The target is ATP synthase subunit delta from Eubacteriales, or possibly one domain of it: MELMIAMTYGRALFDAAVELDKIDEIKEEIDQIDGILKKEQDYVSLLCNPAIPVIKKKAMIRNVFKGRVSKEVLSFLYILIDKDRMFHYHRIVKEYLKLMDEYRGEAYGKIYSAVPLSPEQLVKFEAEAGKLLREKVKLRNKIDRSLLGGVKVLVDGKLIDASLRACLNDLDYKLKKL

The starting design is a 78-residue minibinder: SLVSDFKELIRLRARAEDDDDEETREQFKRLKQAAEDERTRLEREIDDNEDDDEAVRELMAQLELVDDLLDALDEAED

Predicted complex (target, then binder):
């Protein structure tokens, strides 16, 4: 039941961010707040203390964050304080990040090559991997000099080599004819 | 839905910080009424399903979230 509550708050914040076209801005703000809360455990203890009045808790939040985060994030923090839900904050951030990844349909992987890939080549490999997986793919280039030619692509720890290699061989052939 | 109602609460409270117009106050009233209607519906569903422990647990969790929403809307009036 506590997980359902945190998920509902996280989903609500994410849906607001989508409507406002502020997904990345709000993500950065809630990550920064999460970092501050992890670093300042006494501050978190005060925000979660039922003996401290809600007005004082809101003043503590306002003094630190007003003018530094969007009004939607500030409003969200006030709602959490009103209902004594600040203890769940980190779980709420994790739900937001999960929803952001699902919304973008992004898969993350590595592409190994004997020599560094150009930015243009990397974009083409990401596009071809995206067609194969039917999702948006982001790749990080890693050097593996034991590869004599071609590339090795791992997405979510799985090798996706065969059909991608065929598309890339056509590109390599065209480049060599010049 | 509960998620949609909380989303609207976040947006309305943020807007009211800068712009306290009649349209914003009217949207708060509509959201409060929608939340009260949802509370009534959930209370009835709990009564209708009192012999199903799994259903009651789910409905009680939803009712707790509706109570959160209503409490936050009442505090916004001050």
């Amino acid at each position: 039941m506590e997980l359902m509550i945190a998920m509902t708050y996280g989903r609500a914040l994410f849906d607001a961010a989508v409507e406002l076209d502020k997904i990345d801005e709000i993500k950065e703000e809630i990550d920064q707040i999460d970092g501050i809360l992890k670093k300042e455990q006494d501050y978190v203890s005060l925000l979660c203390n039922p003996a401290i009045p809600v007005i004082k808790k809101k003043a503590m939040i306002r003094n630190v964050f007003k003018g530094r985060v969007s009004k939607e994030v500030l409003s969200f923090l006030y709602i959490l304080i009103d209902k004594d839900r600040m203890f769940h904050y980190h779980r709420i951030v994790k739900e937001y990040l999960k929803l952001m990844d699902e919304y973008r349909g992004e898969a993350y992987g590595k592409i190994y090559s004997a020599v560094p890939l150009s930015p243009e080549q990397l974009v083409k490999f990401e596009a071809e991997a995206g067609k194969l997986l039917r999702e948006k793919v982001k790749l990080r280039n890693k050097i593996d000099r034991s590869l004599l030619g071609g590339v090795k692509v791992l997405v979510d720890g799985k090798l996706i080599d065969a059909s991608l290699r065929a598309c890339l061989n056509d590109l390599d052939y065209k480049l060599k004819k010049l | 839905s509960l998620v949609s109602d909380f989303k609207e609460l976040i947006r309305l409270r943020a807007r009211a910080e800068d712009d306290d117009d009649e349209e914003t106050r009217e949207q708060f009233k509509r959201l409060k009424q929608a939340a009260e209607d949802e509370r009534t519906r959930l209370e009835r569903e709990i009564d209708d399903n009192e012999d199903d422990d799994e259903a009651v647990r789910e409905l009680m969790a939803q009712l707790e979230l509706v109570d959160d929403l209503l409490d936050a809307l009442d505090e916004a009036e001050d």

The site is almost entirely helical and lies mainly along two stretches of the target, Met1 to Leu20 and Lys71 to Arg85. It mixes nonpolar residues, such as target Ala12, Phe76 and Ile79, with charged ones, such as target Glu19, Asp82 and Lys83. The binder meets it with its first and third helices. Below, residues belong to the binder unless marked as the target's.

All structures here are computed, and every gain or loss in binding reflects how a model rates the variant's interface, with nothing measured in the lab.

## Leu9 and Asp68

What happens with tyrosine in place of Leu9 and histidine in place of Asp68? The pair is predicted to diminish binding sharply. Leu9 rests against target Ile79, while Asp68 hydrogen-bonds to target Tyr9 and forms salt bridges with target Lys83 and Arg85. The variant cannot be placed reliably on the target. Added bulk, the lost negative charge or both could be responsible.

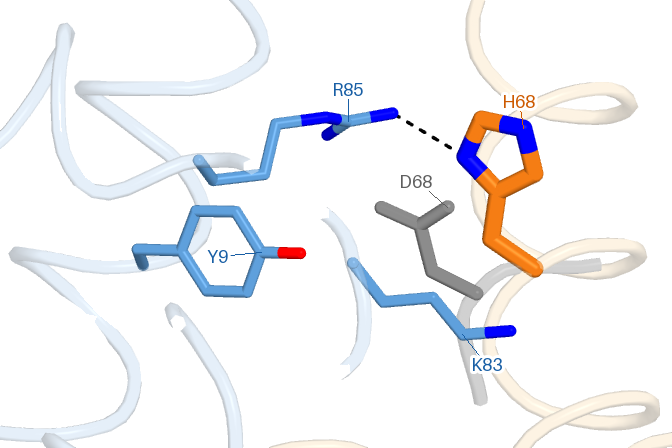
Histidine in place of Asp68 near target Tyr9, Lys83 and Arg85, with the old side chain gray, the new one orange and target residues blue. The close-ups each come from a single predicted structure, whose polar contacts are dashed; the discussion ignores those that don't recur across predictions.

## Val3

Does proline in place of Val3 matter? Predicted binding stays about the same. Valine touches target Thr8, Arg11 and Ala12, and proline keeps the first two. Proline often disrupts helices, but is probably tolerated this close to the start of one.

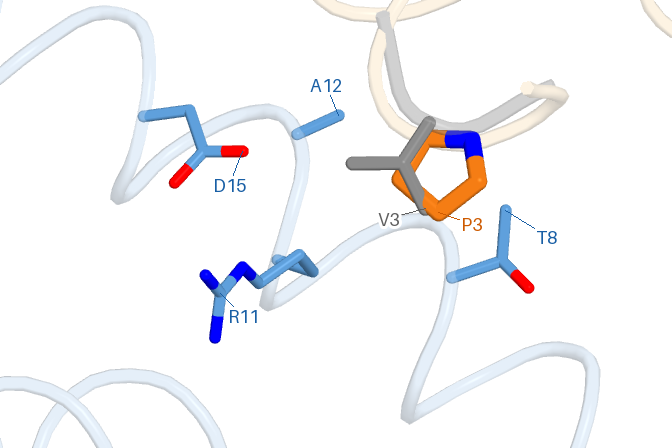
Proline in place of Val3, beside target Thr8, Arg11 and Ala12.

## Glu17 and Ala72

How about methionine in place of Glu17 and leucine in place of Ala72? Together they are predicted to boost binding greatly, and both carry forward in the best design so far.

Glu17 only grazes target Lys66, whereas methionine lies against target Leu74, Ser75 and Tyr78. On the third helix, Ala72 has no steady partner, but leucine reaches target Asp82 and Lys83. Some contacts go, including the hydrogen bond from Asp68 to target Tyr9. Both new side chains plausibly bury more nonpolar surface, though neither can be credited separately.

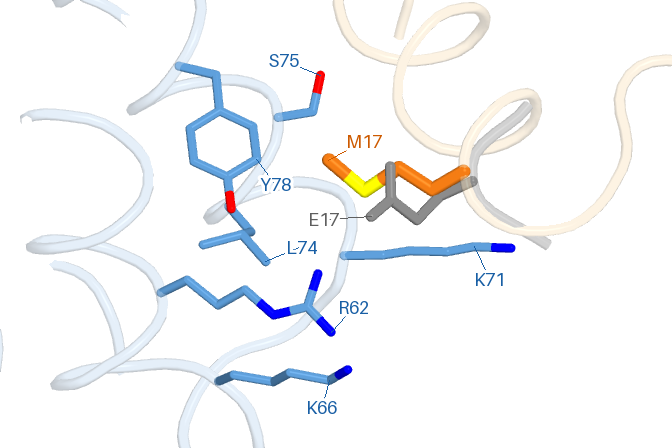
Methionine in place of Glu17, near target Lys66, Leu74, Ser75 and Tyr78.

## Leu2

What does valine in place of Leu2 do? It leaves predicted binding essentially unchanged. Either side chain only brushes target Thr8, so there seems little to gain or lose by shortening it.

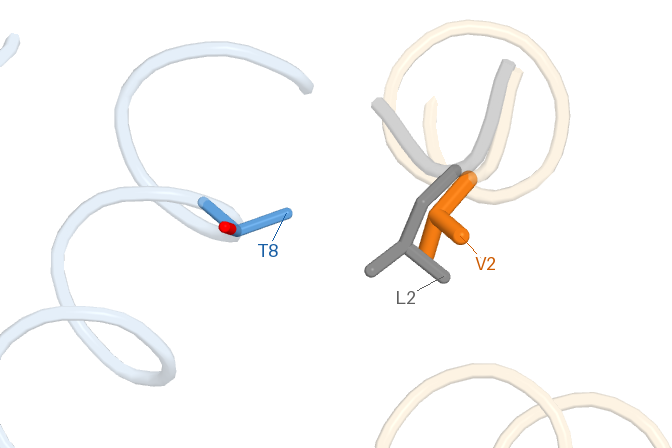
Valine in place of Leu2, next to target Thr8.

## Val3 again

And leucine in place of Val3? This change is predicted to diminish binding. Leucine keeps target Arg11 and Ala12 but loses target Thr8, and contacts shift along both binding helices. The longer side chain may nudge the binder out of position in a way that compact valine and proline do not.

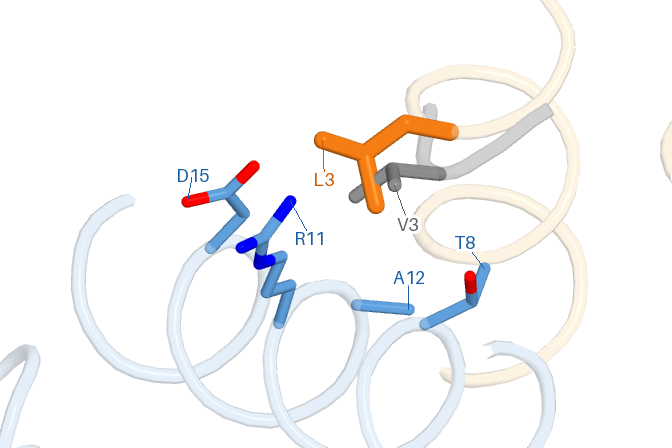
Leucine in place of Val3, beside target Thr8, Arg11 and Ala12.

## Glu8

Does glutamine in place of Glu8 make a difference? Hardly any is predicted. Glu8 sits near the similarly charged target Glu19, while neutral glutamine makes no lasting contact. Any repulsion it removes is probably weak.

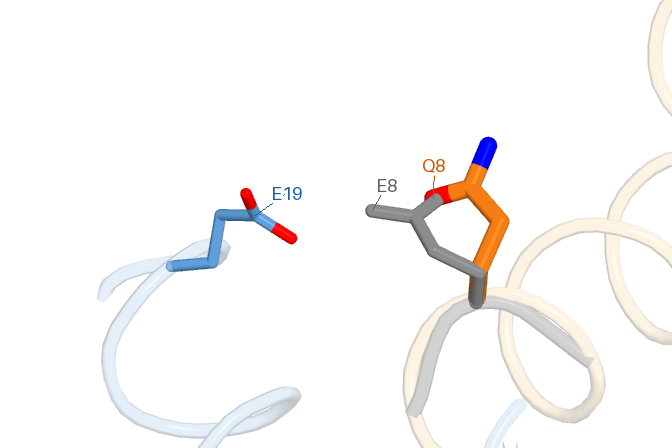
Glutamine in place of Glu8, near target Glu19.

## Lys7

What follows from isoleucine in place of Lys7? It is predicted to diminish binding severely. Lysine runs along target Ala12, Asp15 and Ala16 and ends in a salt bridge with target Glu19. With isoleucine, the model finds no dependable arrangement of the complex. A short, branched, uncharged residue presumably lacks both the reach and the charge that suit this acidic patch.

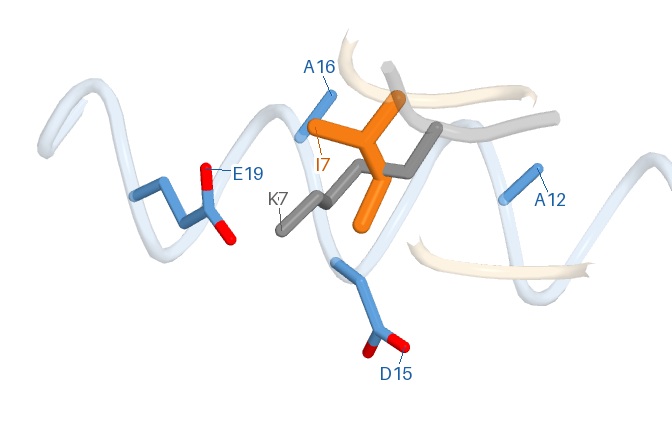
Isoleucine in place of Lys7, with target Ala12, Asp15, Ala16 and Glu19.

## Arg11

How does histidine in place of Arg11 fare? Predicted binding holds level. Arginine touches target Ala16 and forms a salt bridge with target Glu19. Histidine keeps the first contact, turns the second into a hydrogen bond and adds target Leu20, which may make an even trade.

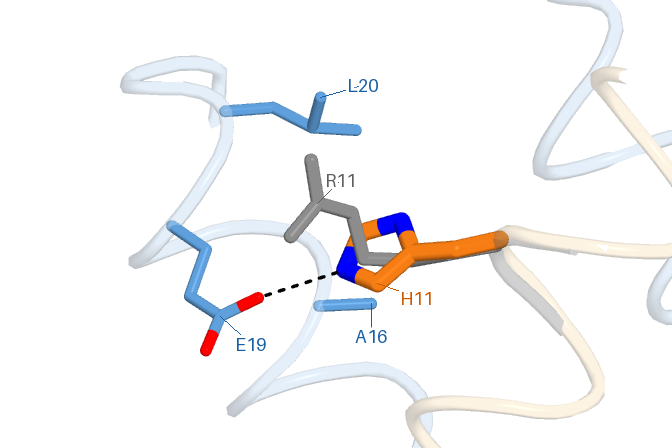
Histidine in place of Arg11, facing target Ala16, Glu19 and Leu20.

## Arg57

What about leucine in place of Arg57? The variant is predicted to bind about as well as the best design so far. Neither residue at this third-helix position steadily touches the target, so the new nonpolar surface apparently has nothing to cover.

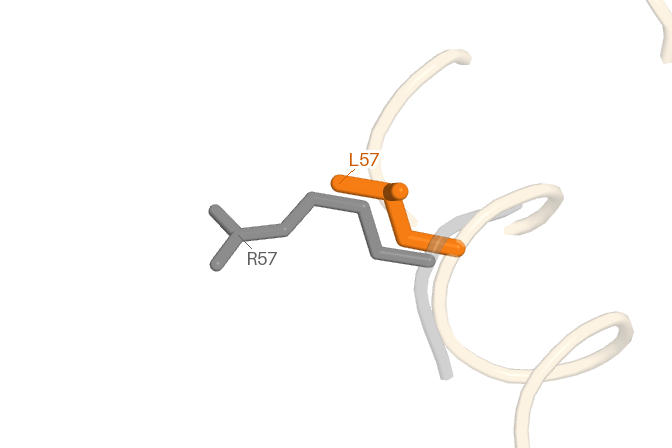
Leucine in place of Arg57, with no target residue close enough to draw.

## Arg13 and Glu58

What comes of lysine in place of Arg13 and glycine in place of Glu58? Predicted binding barely moves. Lysine stays against target Ile79 but gives up arginine's salt bridge with target Asp82. It also avoids the like charge of target Lys58, so the effects may cancel. Glycine loses only a glancing contact with target Met4.

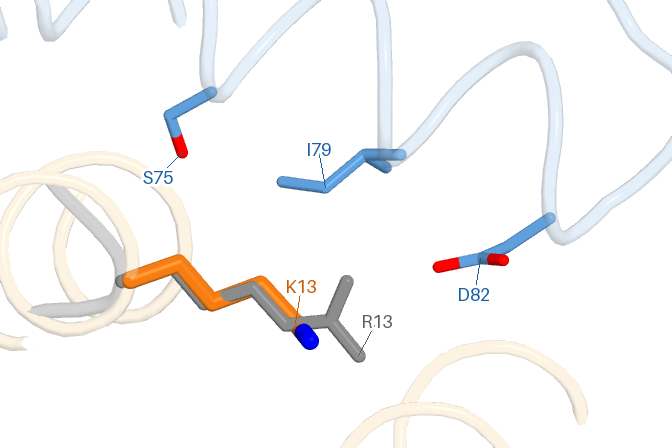
Lysine in place of Arg13, near target Ser75, Ile79 and Asp82.

## Leu9 and Glu58

Do tryptophan in place of Leu9 and aspartate in place of Glu58 shift the balance? They are predicted to diminish binding substantially. The contacts do not explain why: tryptophan still meets target Ile79, and aspartate settles against target Met4. Both variants with an aromatic ring at position 9 fare poorly, hinting at a size limit, but each includes another change.

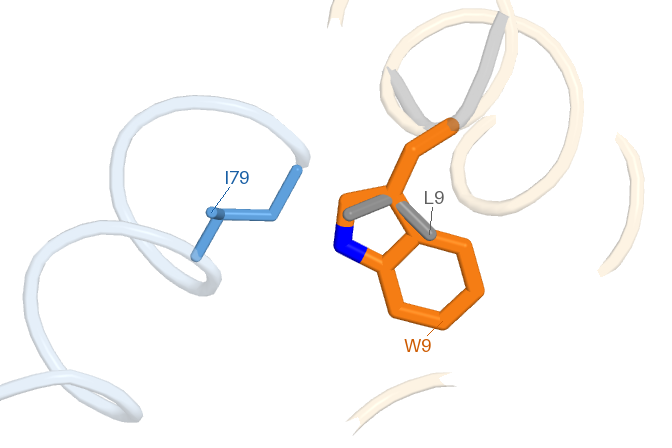
Tryptophan in place of Leu9, beside target Ile79.

## Glu75

What is the effect of aspartate in place of Glu75? Binding is predicted to stay much as it is. The shorter side chain no longer approaches the negative charge of target Asp82. As at position 8, easing an apparent repulsion seems to count for little.

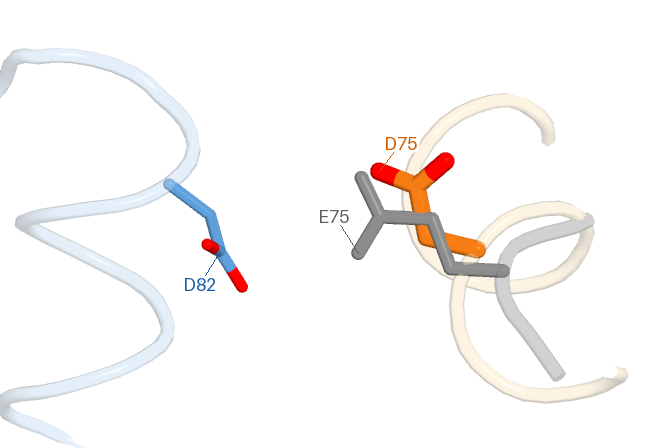
Aspartate in place of Glu75, near target Asp82.

## Arg11 and Arg13

How does the design respond to isoleucine in place of Arg11 and asparagine in place of Arg13? There is no appreciable change in predicted binding. Isoleucine leans on target Ala16 and Glu19, and asparagine just skims target Ser75 and Ile79. Both arginine salt bridges disappear, suggesting that neither is essential.

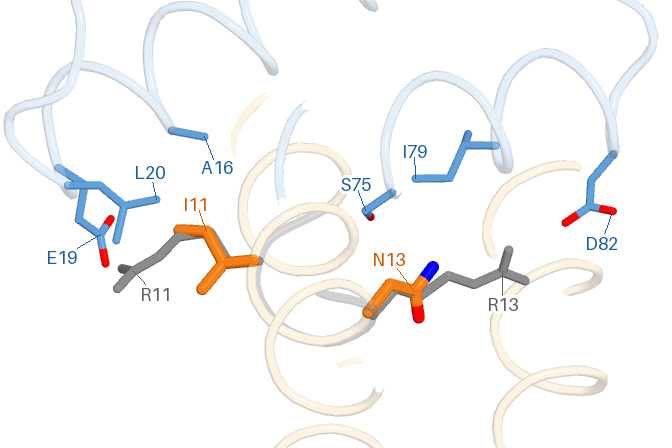
Isoleucine in place of Arg11 and asparagine in place of Arg13, with target Ala16, Glu19, Ser75, Ile79 and Asp82.

## Phe6

Does tyrosine in place of Phe6 matter? It is predicted to boost binding, and joins Met17 and Leu72 in the best design so far. Both rings sit against target Thr8 and Tyr9, so the contacts offer no clear explanation. The added hydroxyl may suit a partly polar setting, although no new hydrogen bond appears.

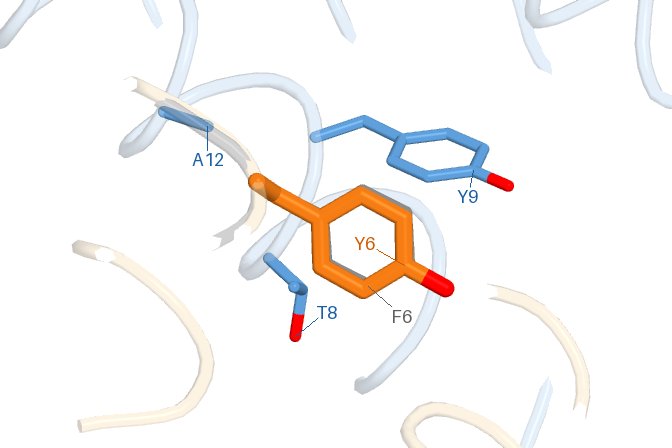
Tyrosine in place of Phe6, beside target Thr8, Tyr9 and Ala12.

## Asp19

What about glycine in place of Asp19? Predicted binding is about the same. This position lies in a loop, where glycine's flexibility is often tolerated, and neither residue holds a contact with the target.

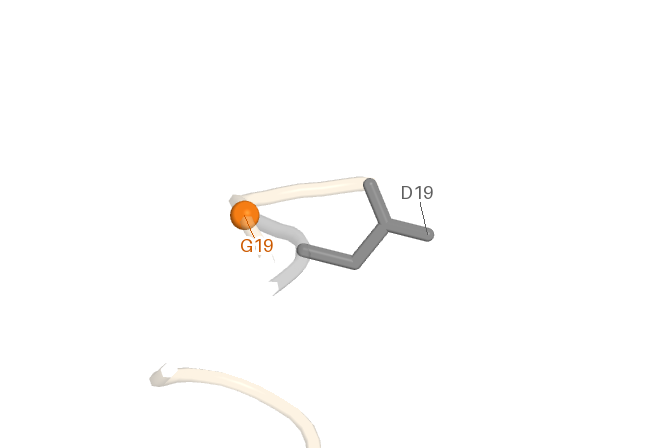
Glycine in place of Asp19, with no target residue near enough to show.

## Ile10 and Glu75

What happens with glutamate in place of Ile10 and aspartate in place of Glu75? The combination is predicted to diminish binding steeply. Ile10 nestles among target Ala12, Leu13, Glu72 and Phe76, with a backbone hydrogen bond to target Ser75. The variant has no convincing bound position. Since Asp75 alone made little difference earlier, the likely cause is putting a charge into this largely nonpolar pocket.

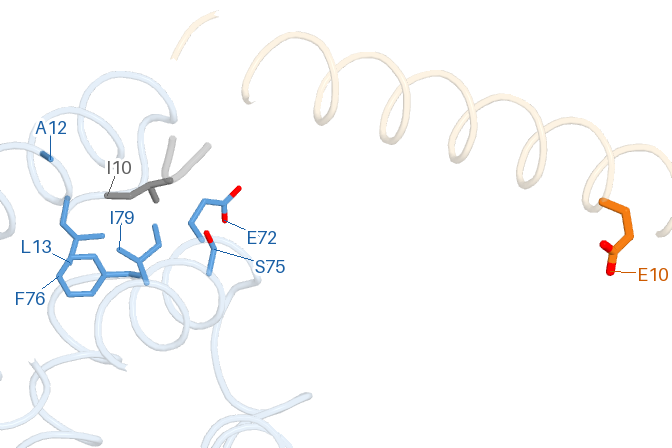
Glutamate in place of Ile10, overlaid on the earlier design's pose, among target Ala12, Leu13, Glu72 and Phe76.

## Lys7 and Asp68

And glutamate in place of Lys7 with serine in place of Asp68? These changes are predicted to diminish binding heavily, and the modelled complex becomes uncertain. Glutamate would point a negative charge toward target Asp15 and Glu19, while serine cannot replace the salt bridges to target Lys83 and Arg85. The earlier isoleucine result casts suspicion on position 7, but either change could contribute.

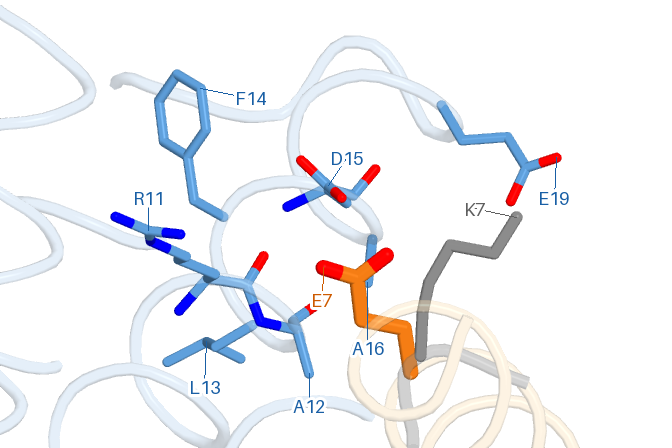
Glutamate in place of Lys7, overlaid on the earlier design's pose, near target Ala12, Asp15, Ala16 and Glu19.

## What this target wants

The best design overall carries Tyr6, Met17 and Leu72, and is predicted to bind far better than the start: SLVSDYKELIRLRARAMDDDDEETREQFKRLKQAAEDERTRLEREIDDNEDDDEAVRELMAQLELVDDLLDLLDEAED

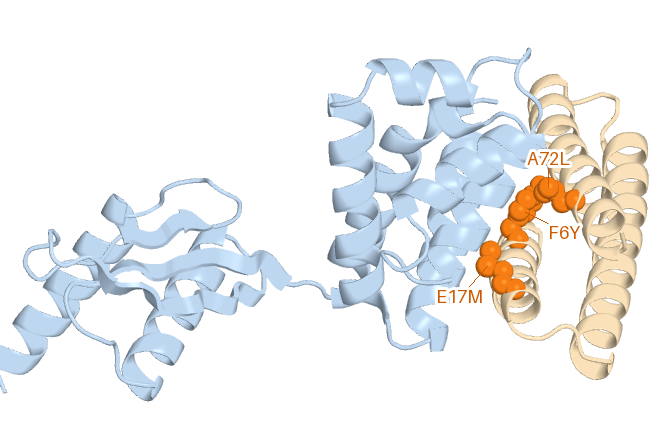
The final complex, with the target pale blue, the binder pale orange and side chains that differ from the start as orange spheres.

The predictions favor a first helix that fills the target's nonpolar pocket with Ile10 and reaches the acidic patch at target Glu19 with a long, positive Lys7. They prefer tyrosine to phenylalanine at position 6, and a compact residue at position 3. They also favor nonpolar side chains with more reach at positions 17 and 72, tested only as a pair, against target Tyr78 and Lys83 respectively. Leu9 on target Ile79 and an acidic Asp68 beside target Lys83 and Arg85 look worth keeping, though that evidence also comes from paired changes.

The same predictions argue against a charge at position 10, replacing Lys7 with a branched or acidic residue, and extra bulk at position 3 or, less certainly, position 9. The salt bridges of Arg11 and Arg13 appear dispensable, and little is expected from easing like-charge pairs at positions 8 and 75 or from changing residues that never meet the target.